# Mutations in a nanobody modelled against a DUF6504 protein

## The starting design

The starting design was a 125-residue nanobody (VHH), modelled against the β-strands of a DUF6504 domain-containing protein from a Chloroflexota bacterium.

Target sequence: MSHFWPAALPIEVDGDETAAPARITWRCRSLRIARVLERWRIDEAWWQRRIWREYFVVYTEDGLILAVYRDLGTRRWWLQRIYD

Starting nanobody: QVQLVESGGGSVQAGGSLRLSCAASGRTESIVLDAWFRQAPGKERENVAVILKSSGEPYYAESVKGRFTISRDNAKNTVYLQMNSLKPEDTAVYYCAALLREISPYGLLNFEMYWGQGTQVTVSS

Co-folded model of the target and the binder:
Amino acid sequence: MSHFWPAALPIEVDGDETAAPARITWRCRSLRIARVLERWRIDEAWWQRRIWREYFVVYTEDGLILAVYRDLGTRRWWLQRIYD
Amino acid sequence: QVQLVESGGGSVQAGGSLRLSCAASGRTESIVLDAWFRQAPGKERENVAVILKSSGEPYYAESVKGRFTISRDNAKNTVYLQMNSLKPEDTAVYYCAALLREISPYGLLNFEMYWGQGTQVTVSS
């Protein structure tokens, strides 16, 4: 069963604007990314509240599989799901 | 949608070996990776191994590196976990999982994890 946050949790991510995330940090915890497993963009609901995001499914050095995304309008990062 | 069926679990003495199988059916062309997870009594479920479908590249949890091997038979849509040098701490329910690339009813690309029902592995000292 996976942990899923519909509103997502805010996180900090190390990397440049166009690079895949290298490290994810929140609540003084730090998770290093070992591998990006999947990457995709969505651009939806532009007629209401635009959903413009780039998603990453990542494998951490600690063995977690996560879905995170960057809001491409605000440039802020969010943790949406842990596949556990 | 896929259906995943694990088999091969059971009881074994420490130092022994077991081979788990996970047969996939349904929209197997949408699978992008397969994984094995386990949940020991009183613990959170944890990833054991991952294999990418396209490259066959595996990744392992530190606790099983060198002892476990994940592999995939694409012709049979079956994923295996060869478990060698088993320890009592490997006792857990083992779950097969597959991550699928899916398109929602609204046309959004999404990645969903599908799970088998699990198979018990018990390693006695």
């Amino acid at each position: 069963m996976s942990h899923f946050w519909p509103a997502a949790l805010p996180i900090e991510v190390d990397g440049d604007e166009t690079a895949a995330p290298a490290r994810i940090t929140w609540r003084c915890r730090s998770l290093r990314i070992a591998r990006v497993l999947e990457r995709w963009r969505i651009d939806e609901a532009w007629w209401q509240r635009r959903i413009w995001r780039e998603y990453f499914v990542v494998y951490t050095e600690d063995g977690l599989i996560l879905a995170v995304y960057r809001d491409l309008g605000t440039r802020r990062w969010w943790l949406q799901r842990i596949y556990d | 949608q896929v259906q995943l069926v694990e088999s091969g679990g059971g009881s074994v003495q420490a130092g022994g070996s077991l081979r788990l199988s996970c047969a996939a059916s349904g929209r197997t062309e949408s699978i992008v990776l397969d994984a094995w997870f386990r949940q020991a009594p009183g613990k959170e479920r944890e990833n054991v191994a991952v294999i990418l479908k396209s490259s066959g590249e595996p990744y392992y949890a530190e606790s099983v590196k060198g002892r476990f091997t994940i592999s995939r038979d694409n012709a049979k849509n079956t994923v295996y976990l060869q478990m060698n040098s088993l320890k009592p701490e490997d006792t857990a329910v083992y779950y097969c999982a597959a991550l699928l690339r899916e398109i929602s009813p609204y046309g959004l690309l999404n990645f969903e994890m599908y799970w088998g029902q699990g198979t018990q592995v018990t390693v006695s000292s």

Numbering is sequential along each chain rather than by an antibody scheme, and residues belong to the nanobody unless marked as the target's. In CDR3, Leu99, Leu109 and Phe111 covered a largely hydrophobic surface around target Trp40, Val57 and Tyr83, while Glu112 paired with target Arg81. CDR1 met target Leu37 and Glu38, CDR2 met target Arg35 and Tyr59, and framework Phe37 rested against target Ile65.

All structures and effects reported here were computed by a prediction model, and none was measured. Each design was made from, and compared with, the best so far, called the parent.

## Design 1: Glu29→Ser/Pro58→Thr/Glu112→Asp

Following these mutations, the nanobody was predicted to bind about as tightly as the parent, which was retained. Positions 29 and 58 had no stable contact before or after. Asp112, though shorter than glutamate, preserved the salt bridge to target Arg81. Elsewhere, CDR2 lost its polar bonds to target Arg35, while Leu108 reached target Ile51.

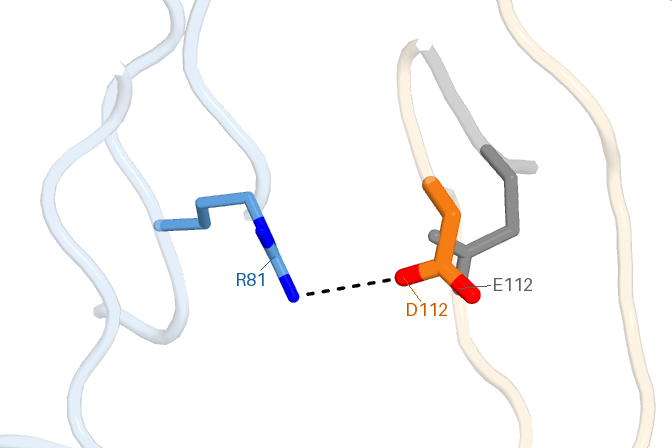
Glu112→Asp beside target Arg81, with the old side chain gray, the new one orange and the target's residues blue. In every panel, a dashed line is a polar contact in that particular model; only those that persist from model to model count as bonds in the text.

## Design 2: Leu33→Ala/Leu99→Gly/Leu109→Phe

With these mutations, predicted binding got much worse, and the design was dropped. In the parent, Leu33 had touched target Leu37, Leu99 target Val57 and Tyr83, and Leu109 target Trp40. Trimming two leucines and enlarging another may have spoiled the hydrophobic fit, but the model found no reliable placement in which to check this.

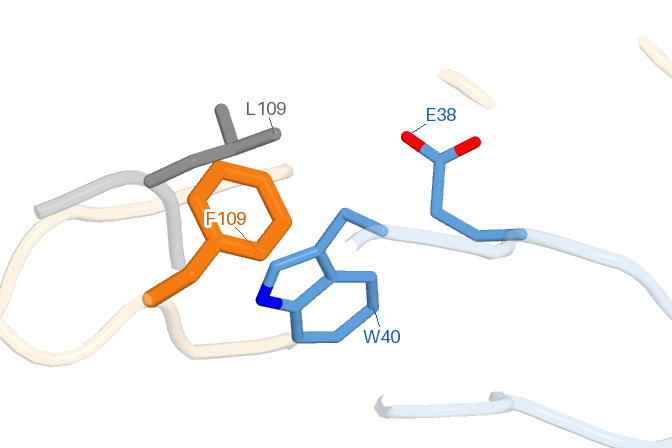
Leu109→Phe with target Glu38 and Trp40.

## Design 3: Leu109→Ile/Glu112→Gln

The outcome of this pair was a predicted gain in binding, and the design became the parent. Leu109 had engaged only target Trp40. The β-branched Ile109 also reached target Ile42 and Tyr55, and its backbone hydrogen bond moved from target Trp40 to Gln80. Phe111 added a contact with target Ala67. Neutral Gln112 gave up the salt bridge to target Arg81, so fuller hydrophobic packing plausibly outweighed that loss, although neither mutation was tested alone.

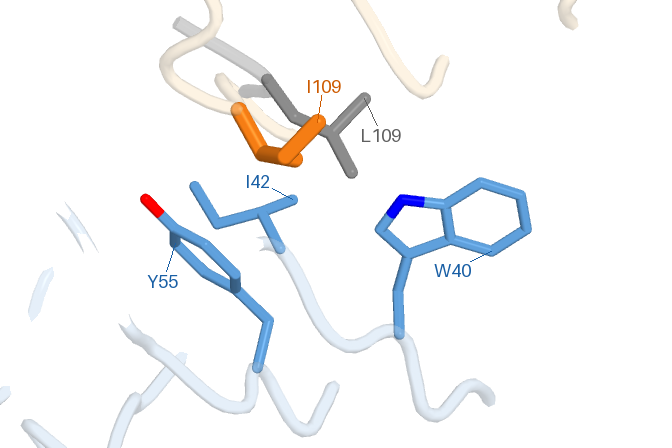
Leu109→Ile with target Trp40, Ile42 and Tyr55, the old binder overlaid on the new pose.

## Design 4: Ile109→Met/Asn110→Gln

These mutations probably left the nanobody binding less tightly, according to the model, and were not kept. Met109 retained only target Trp40 among isoleucine's partners, and the longer Gln110 lost the hydrogen bond that asparagine had made to target Arg81. Phe111 also slipped off target Tyr55 and Ala67, suggesting a less well seated loop.

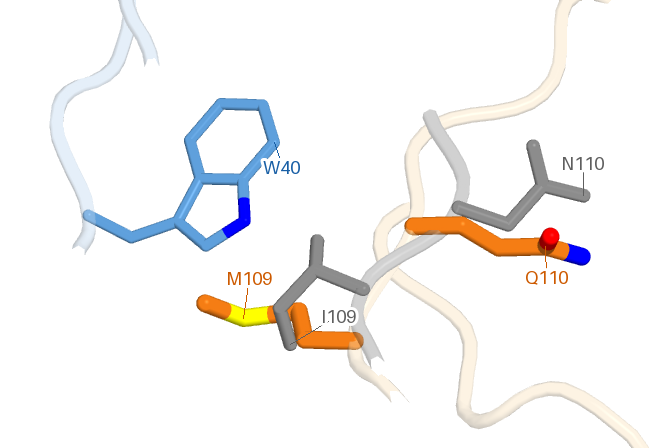
Ile109→Met/Asn110→Gln with target Trp40, the old binder overlaid on the new pose.

## Design 5: Glu57→Ala/Ile109→Met

For this pair, the predicted effect on binding was unfavorable, and the parent stood. Position 57, in CDR2, had no lasting contact in either design. Met109 lay against target Trp40 and Tyr55 and formed a backbone hydrogen bond to the latter, but lost target Ile42 and Gln80. In this version of the loop, methionine seemed to fit less fully than isoleucine.

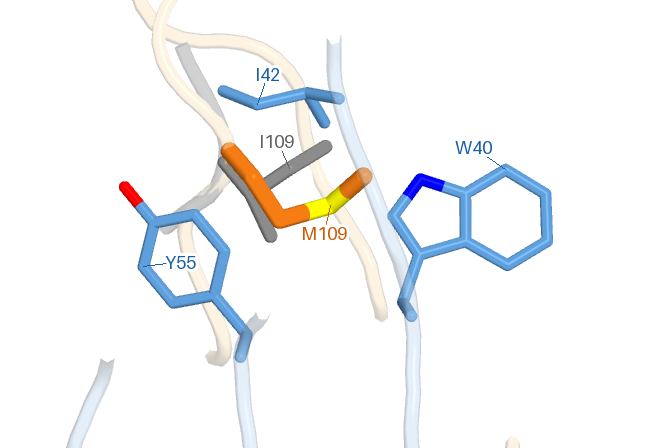
Ile109→Met with target Trp40, Ile42 and Tyr55.

## Design 6: Ser30→Asn/Arg101→Ala/Leu108→Pro/Ile109→Leu

After these mutations, the nanobody was predicted to bind far less tightly and was discarded. Ser30 had been free of stable contacts, but Arg101 had paired with target Glu38 and leaned on target Trp40, and Leu108 had met target Ile51. Losing the arginine and constraining the backbone with proline next to position 109 could both have mattered. No dependable pose emerged to tell.

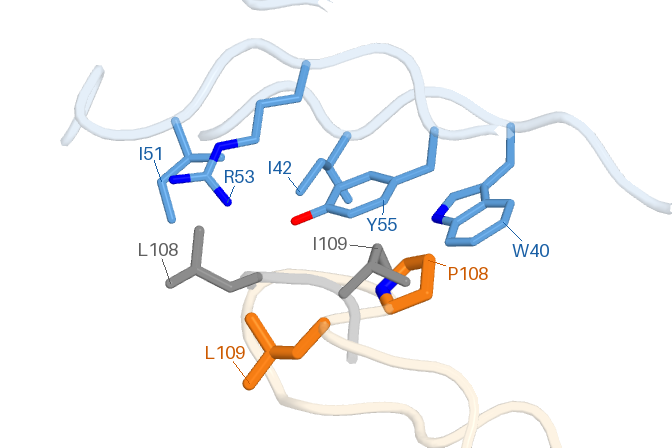
Ile109→Leu/Leu108→Pro with target Trp40, Ile42, Ile51, Arg53 and Tyr55.

## Design 7: Leu99→Met/Phe111→Val

When it came to this pair, predicted binding got worse, and the parent was kept. Met99 reproduced leucine's contacts with target Val57 and Tyr83. Val111 held its backbone hydrogen bond to target Tyr83 and touched target Trp40 and Val57, but no longer reached target Glu38, Tyr55 or Ala67. Ile109 lost its bond to target Gln80. Valine was probably too small for the space the ring had filled.

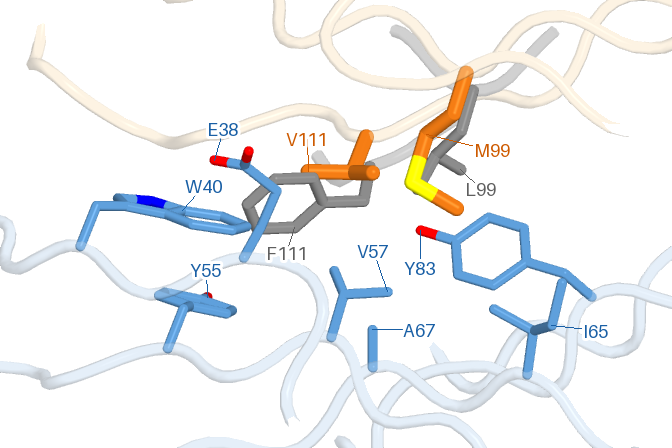
Phe111→Val/Leu99→Met with target Glu38, Trp40, Tyr55, Val57, Ile65, Ala67 and Tyr83.

## Design 8: Tyr106→His/Gly107→Tyr/Leu108→Ile/Phe111→Pro

The result of these CDR3 mutations was a predicted loss of binding, and none was adopted. His106 remained peripheral, Tyr107 settled against target Glu44, and Ile108 kept target Ile51. Pro111 preserved the backbone bond to target Tyr83 but traded phenylalanine's broad packing for target Trp40 alone, while Ile109 lost target Tyr55 and Gln80. The missing ring was again a likely cause.

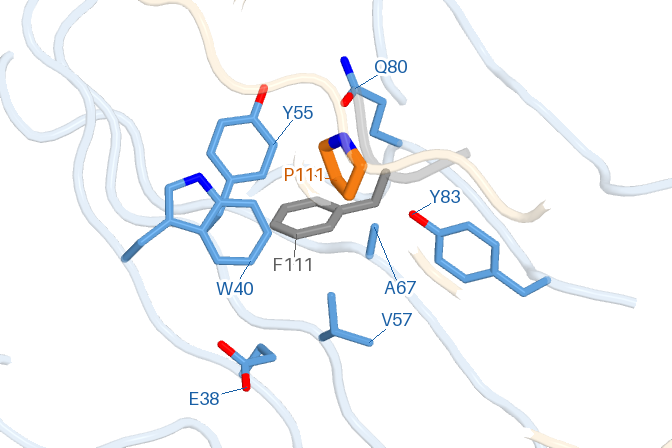
Phe111→Pro with target Glu38, Trp40, Tyr55, Val57, Ala67, Gln80 and Tyr83.

## Design 9: Leu33→Phe/Val50→Thr/Tyr59→Phe/Tyr106→Glu

This combination was expected to leave the nanobody binding less tightly and was set aside. Phe33 added a contact with target Ile65, but the more polar Thr50 left target Tyr59, and Phe59 lost touch with target Arg35. Glu106 found no partner. Framework Asn47 also lost its hydrogen bond to target Tyr59, so loosening around that ring may have contributed.

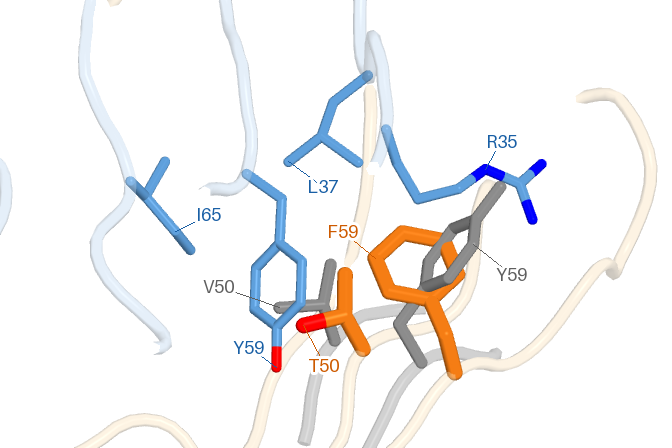
Tyr59→Phe/Val50→Thr with target Arg35, Leu37, Tyr59 and Ile65.

## Design 10: Leu52→Gly/Leu99→Trp/Arg101→Tyr/Ile109→Val

Here the predicted effect on binding was strongly unfavorable, and the design was dropped. Gly52 only grazed target Leu37, which leucine had covered. Tyr101 stayed on target Trp40 but could not form the salt bridge to target Glu38, and Val109 kept only target Tyr55. Bulky Trp99 exchanged target Val57 for Ile65. The nanobody shifted, and framework contacts with target Ile65 and Asp84 were lost, suggesting that the altered side-chain sizes no longer suited the original placement.

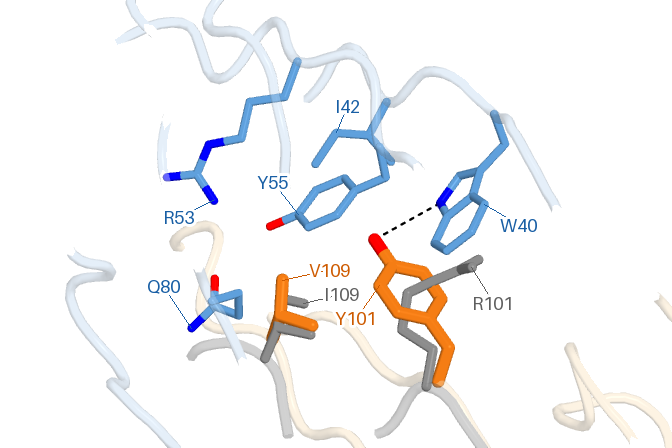
Ile109→Val/Arg101→Tyr with target Trp40, Ile42, Arg53, Tyr55 and Gln80, the old binder overlaid on the new pose.

## Design 11: Ile109→Leu/Gln112→Asp

Following these mutations, the nanobody was predicted to bind less tightly, and the parent remained. Asp112 restored a salt bridge to target Arg81, but Leu109 fell back to target Trp40 alone and Arg101 lost its pairing with target Glu38. This near reversal of design 3 supported the inference that packing at 109 was worth more than charge at 112.

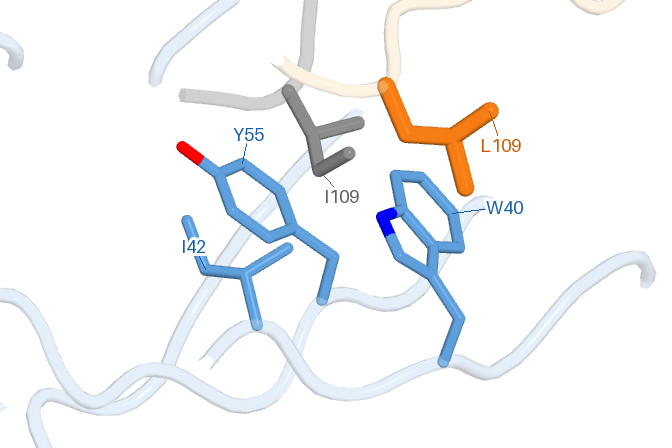
Ile109→Leu with target Trp40, Ile42 and Tyr55.

## Design 12: Arg101→Lys/Ile109→Met/Asn110→Gln

With this set, predicted binding got worse, and it was not carried forward. Met109 and Gln110 shed the same contacts as in design 4. Lys101 kept the positive charge but held neither target Glu38 nor Trp40, perhaps because it lacked arginine's flat guanidinium group.

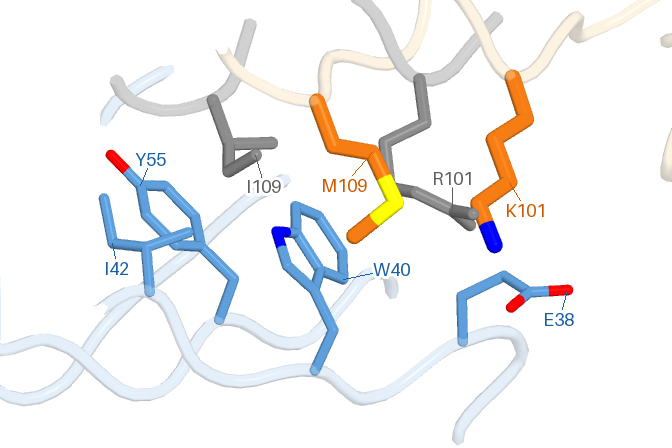
Ile109→Met/Arg101→Lys with target Glu38, Trp40, Ile42 and Tyr55.

## Design 13: Leu100→Asp/Leu108→Gly/Ile109→Met/Asn110→Gln

The outcome of these mutations was a predicted gain in binding, making this the new parent. Gly108 exchanged leucine's contact with target Ile51 for a backbone hydrogen bond to target Glu44. Met109 rested against target Trp40 and Tyr55, with backbone bonds to both target Tyr55 and Gln80. Asp100 and Gln110 had no stable contacts.

The design differed from design 4 only at positions 100 and 108, so one or both of those mutations reversed the outcome. Glycine's flexibility may have let the backbone settle around methionine, although an indirect effect of Asp100 could not be excluded.

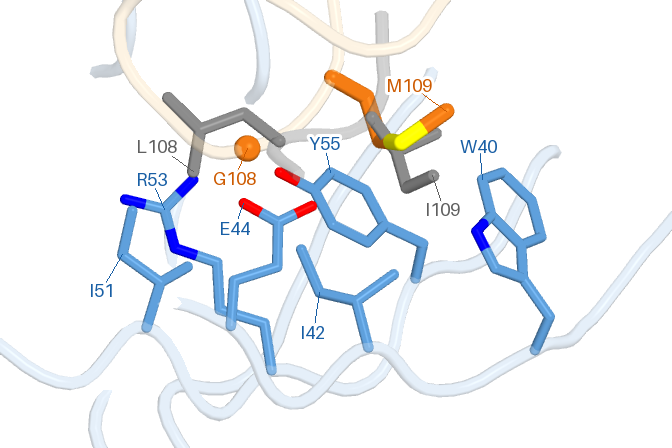
Ile109→Met/Leu108→Gly with target Trp40, Ile42, Glu44, Ile51, Arg53 and Tyr55.

## Design 14: Val50→Asp/Glu57→Leu

This CDR2 pair probably left the nanobody binding far less tightly, by the model's estimate, and was rejected. In the parent, Val50 had lain against target Tyr59 and Glu57 had paired with target Arg35. Asp50 took over that salt bridge and Leu57 made a backbone bond to the same arginine, but in a different pose. A charge at the hydrophobic contact plausibly destabilized the previous arrangement.

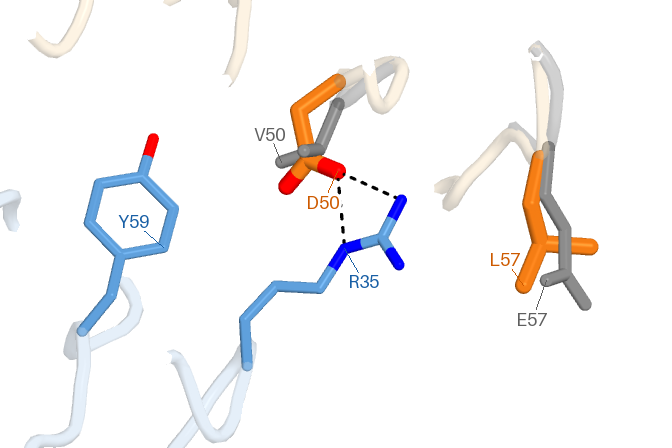
Val50→Asp/Glu57→Leu with target Arg35 and Tyr59, the old binder overlaid on the new pose.

## Design 15: Glu57→Ala/Arg101→Ala/Glu102→Trp/Met109→Leu

For these mutations, the predicted effect was strongly unfavorable, and the parent stood. Leu109 matched methionine's contacts, and position 102 stayed clear of the target. The alanines removed the salt bridges from Glu57 to target Arg35 and from Arg101 to target Glu38, while Gly108 lost its bond to target Glu44. These polar losses were a plausible cause.

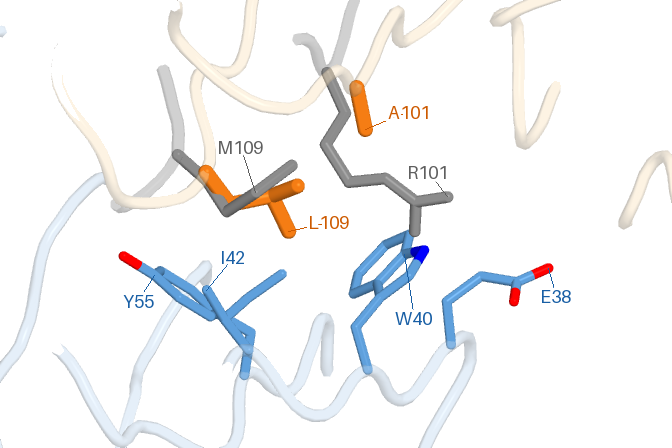
Met109→Leu/Arg101→Ala with target Glu38, Trp40, Ile42 and Tyr55.

## Design 16: Glu57→Ala/Arg101→Pro/Gly108→Leu/Met109→Leu

After these mutations, the nanobody was predicted to bind far less tightly and was not kept. The same salt bridges disappeared, although Pro101 still touched target Trp40. Leu108 regained target Ile51 in place of the backbone bond to target Glu44, and Leu109 lacked the backbone bond to target Tyr55. Added CDR1 contacts apparently did not compensate.

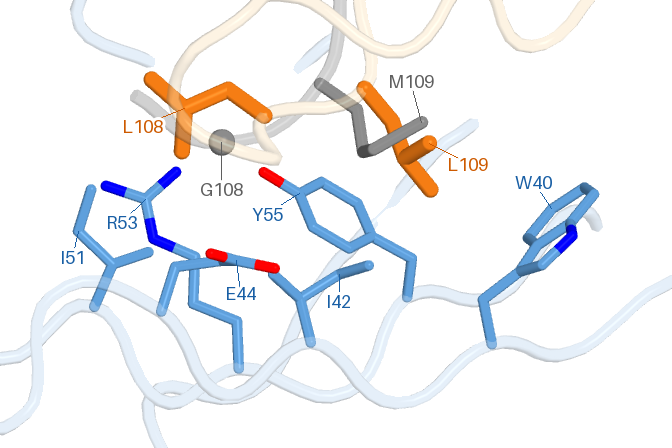
Met109→Leu/Gly108→Leu with target Trp40, Ile42, Glu44, Ile51, Arg53 and Tyr55.

## Design 17: Ala35→Met/Gly108→Asn/Met109→Tyr/Phe111→Ile

When it came to this combination, predicted binding got worse, and the parent was retained. Met35 reached target Ile65, but Phe37 lost it. Asn108 made no stable contact. Tyr109 hydrogen-bonded to target Trp40 and touched target Ile42 and Tyr55, yet lacked methionine's backbone bonds. Ile111 kept most of phenylalanine's partners but not target Ala67. Weaker anchoring of CDR3 was a reasonable explanation.

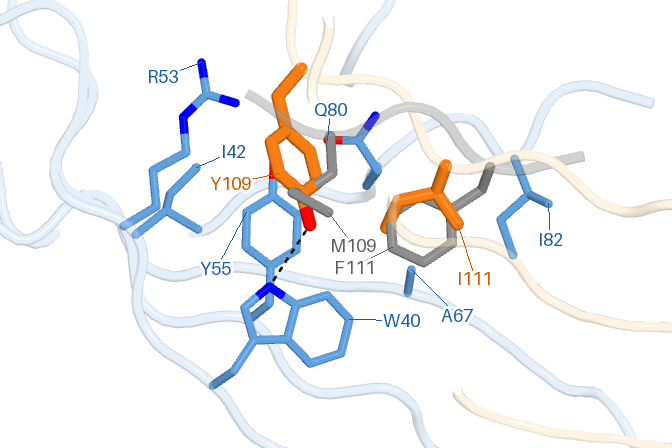
Phe111→Ile/Met109→Tyr with target Trp40, Ile42, Arg53, Tyr55, Ala67, Gln80 and Ile82.

## Design 18: Tyr59→Thr/Tyr106→Leu/Gly107→Thr

The result of these mutations was a predicted gain in binding, and they were kept. Thr59 preserved the hydrogen bond to target Arg35, and its packing moved from target Arg35 and Leu37 to target Tyr59. Nearby, the Pro58 backbone bonded to target Arg35 and Ser54 to target Glu38. Leu106 only brushed the target, while Thr107 formed a backbone bond to target Arg53. These additions apparently outweighed the loss of the Arg101 salt bridge and the Gly108 bond, though no single mutation could be credited.

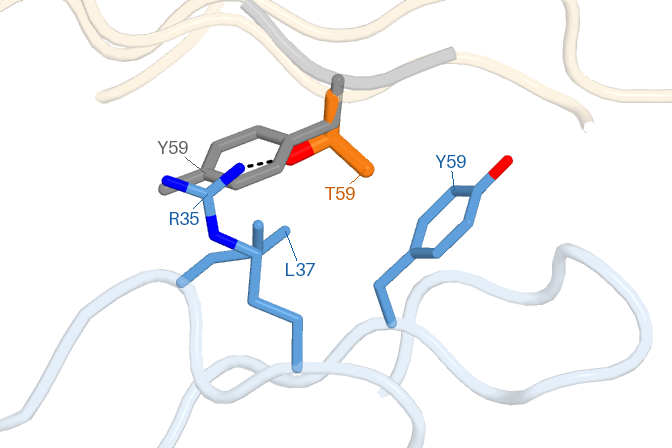
Tyr59→Thr with target Arg35, Leu37 and Tyr59.

## The final design

Design 18 was the best overall, with a confidently modelled interface and predicted binding far better than at the start. It carried Tyr59→Thr, Leu100→Asp, Tyr106→Leu, Gly107→Thr, Leu108→Gly, Leu109→Met, Asn110→Gln and Glu112→Gln.

Final nanobody: QVQLVESGGGSVQAGGSLRLSCAASGRTESIVLDAWFRQAPGKERENVAVILKSSGEPTYAESVKGRFTISRDNAKNTVYLQMNSLKPEDTAVYYCAALDREISPLTGMQFQMYWGQGTQVTVSS

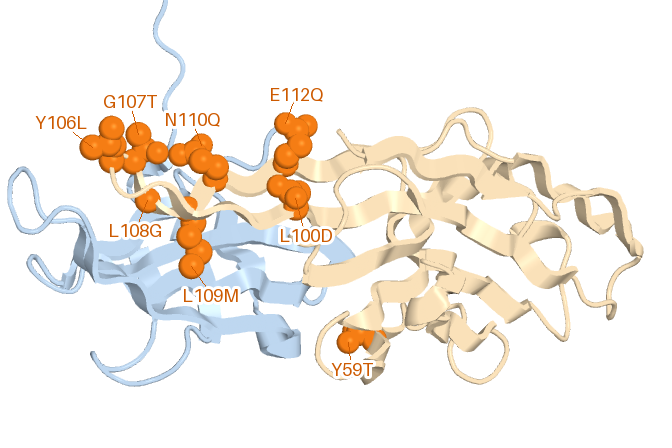
The whole final complex, with the target pale blue, the binder pale orange and side chains that differ from the start as orange spheres.

## What the predictions favored against this target

The predictions favored hydrophobic CDR3 side chains over target Trp40, Ile42, Tyr55, Val57, Ala67 and Ile82, secured by backbone hydrogen bonds to target Arg53, Tyr55, Gln80 and Tyr83. Phenylalanine at 111 was central, supported by Leu99. Position 109 suited isoleucine in the earlier loop, and methionine once Gly108 and Asp100 were present. Arg101 was worth keeping against target Trp40, whereas a salt bridge from 112 to target Arg81 was dispensable.

In CDR2, the predictions favored an acid at 57 and a hydroxyl at 59 facing target Arg35, with hydrophobic Val50 and Leu52 against target Tyr59 and Leu37.

They disfavored designs with a smaller residue at 111, a polar or charged residue at 50, glycine or tryptophan at 99, or replacements of Glu57 or Arg101. Because every design combined several mutations, these preferences remained inferences about this pose.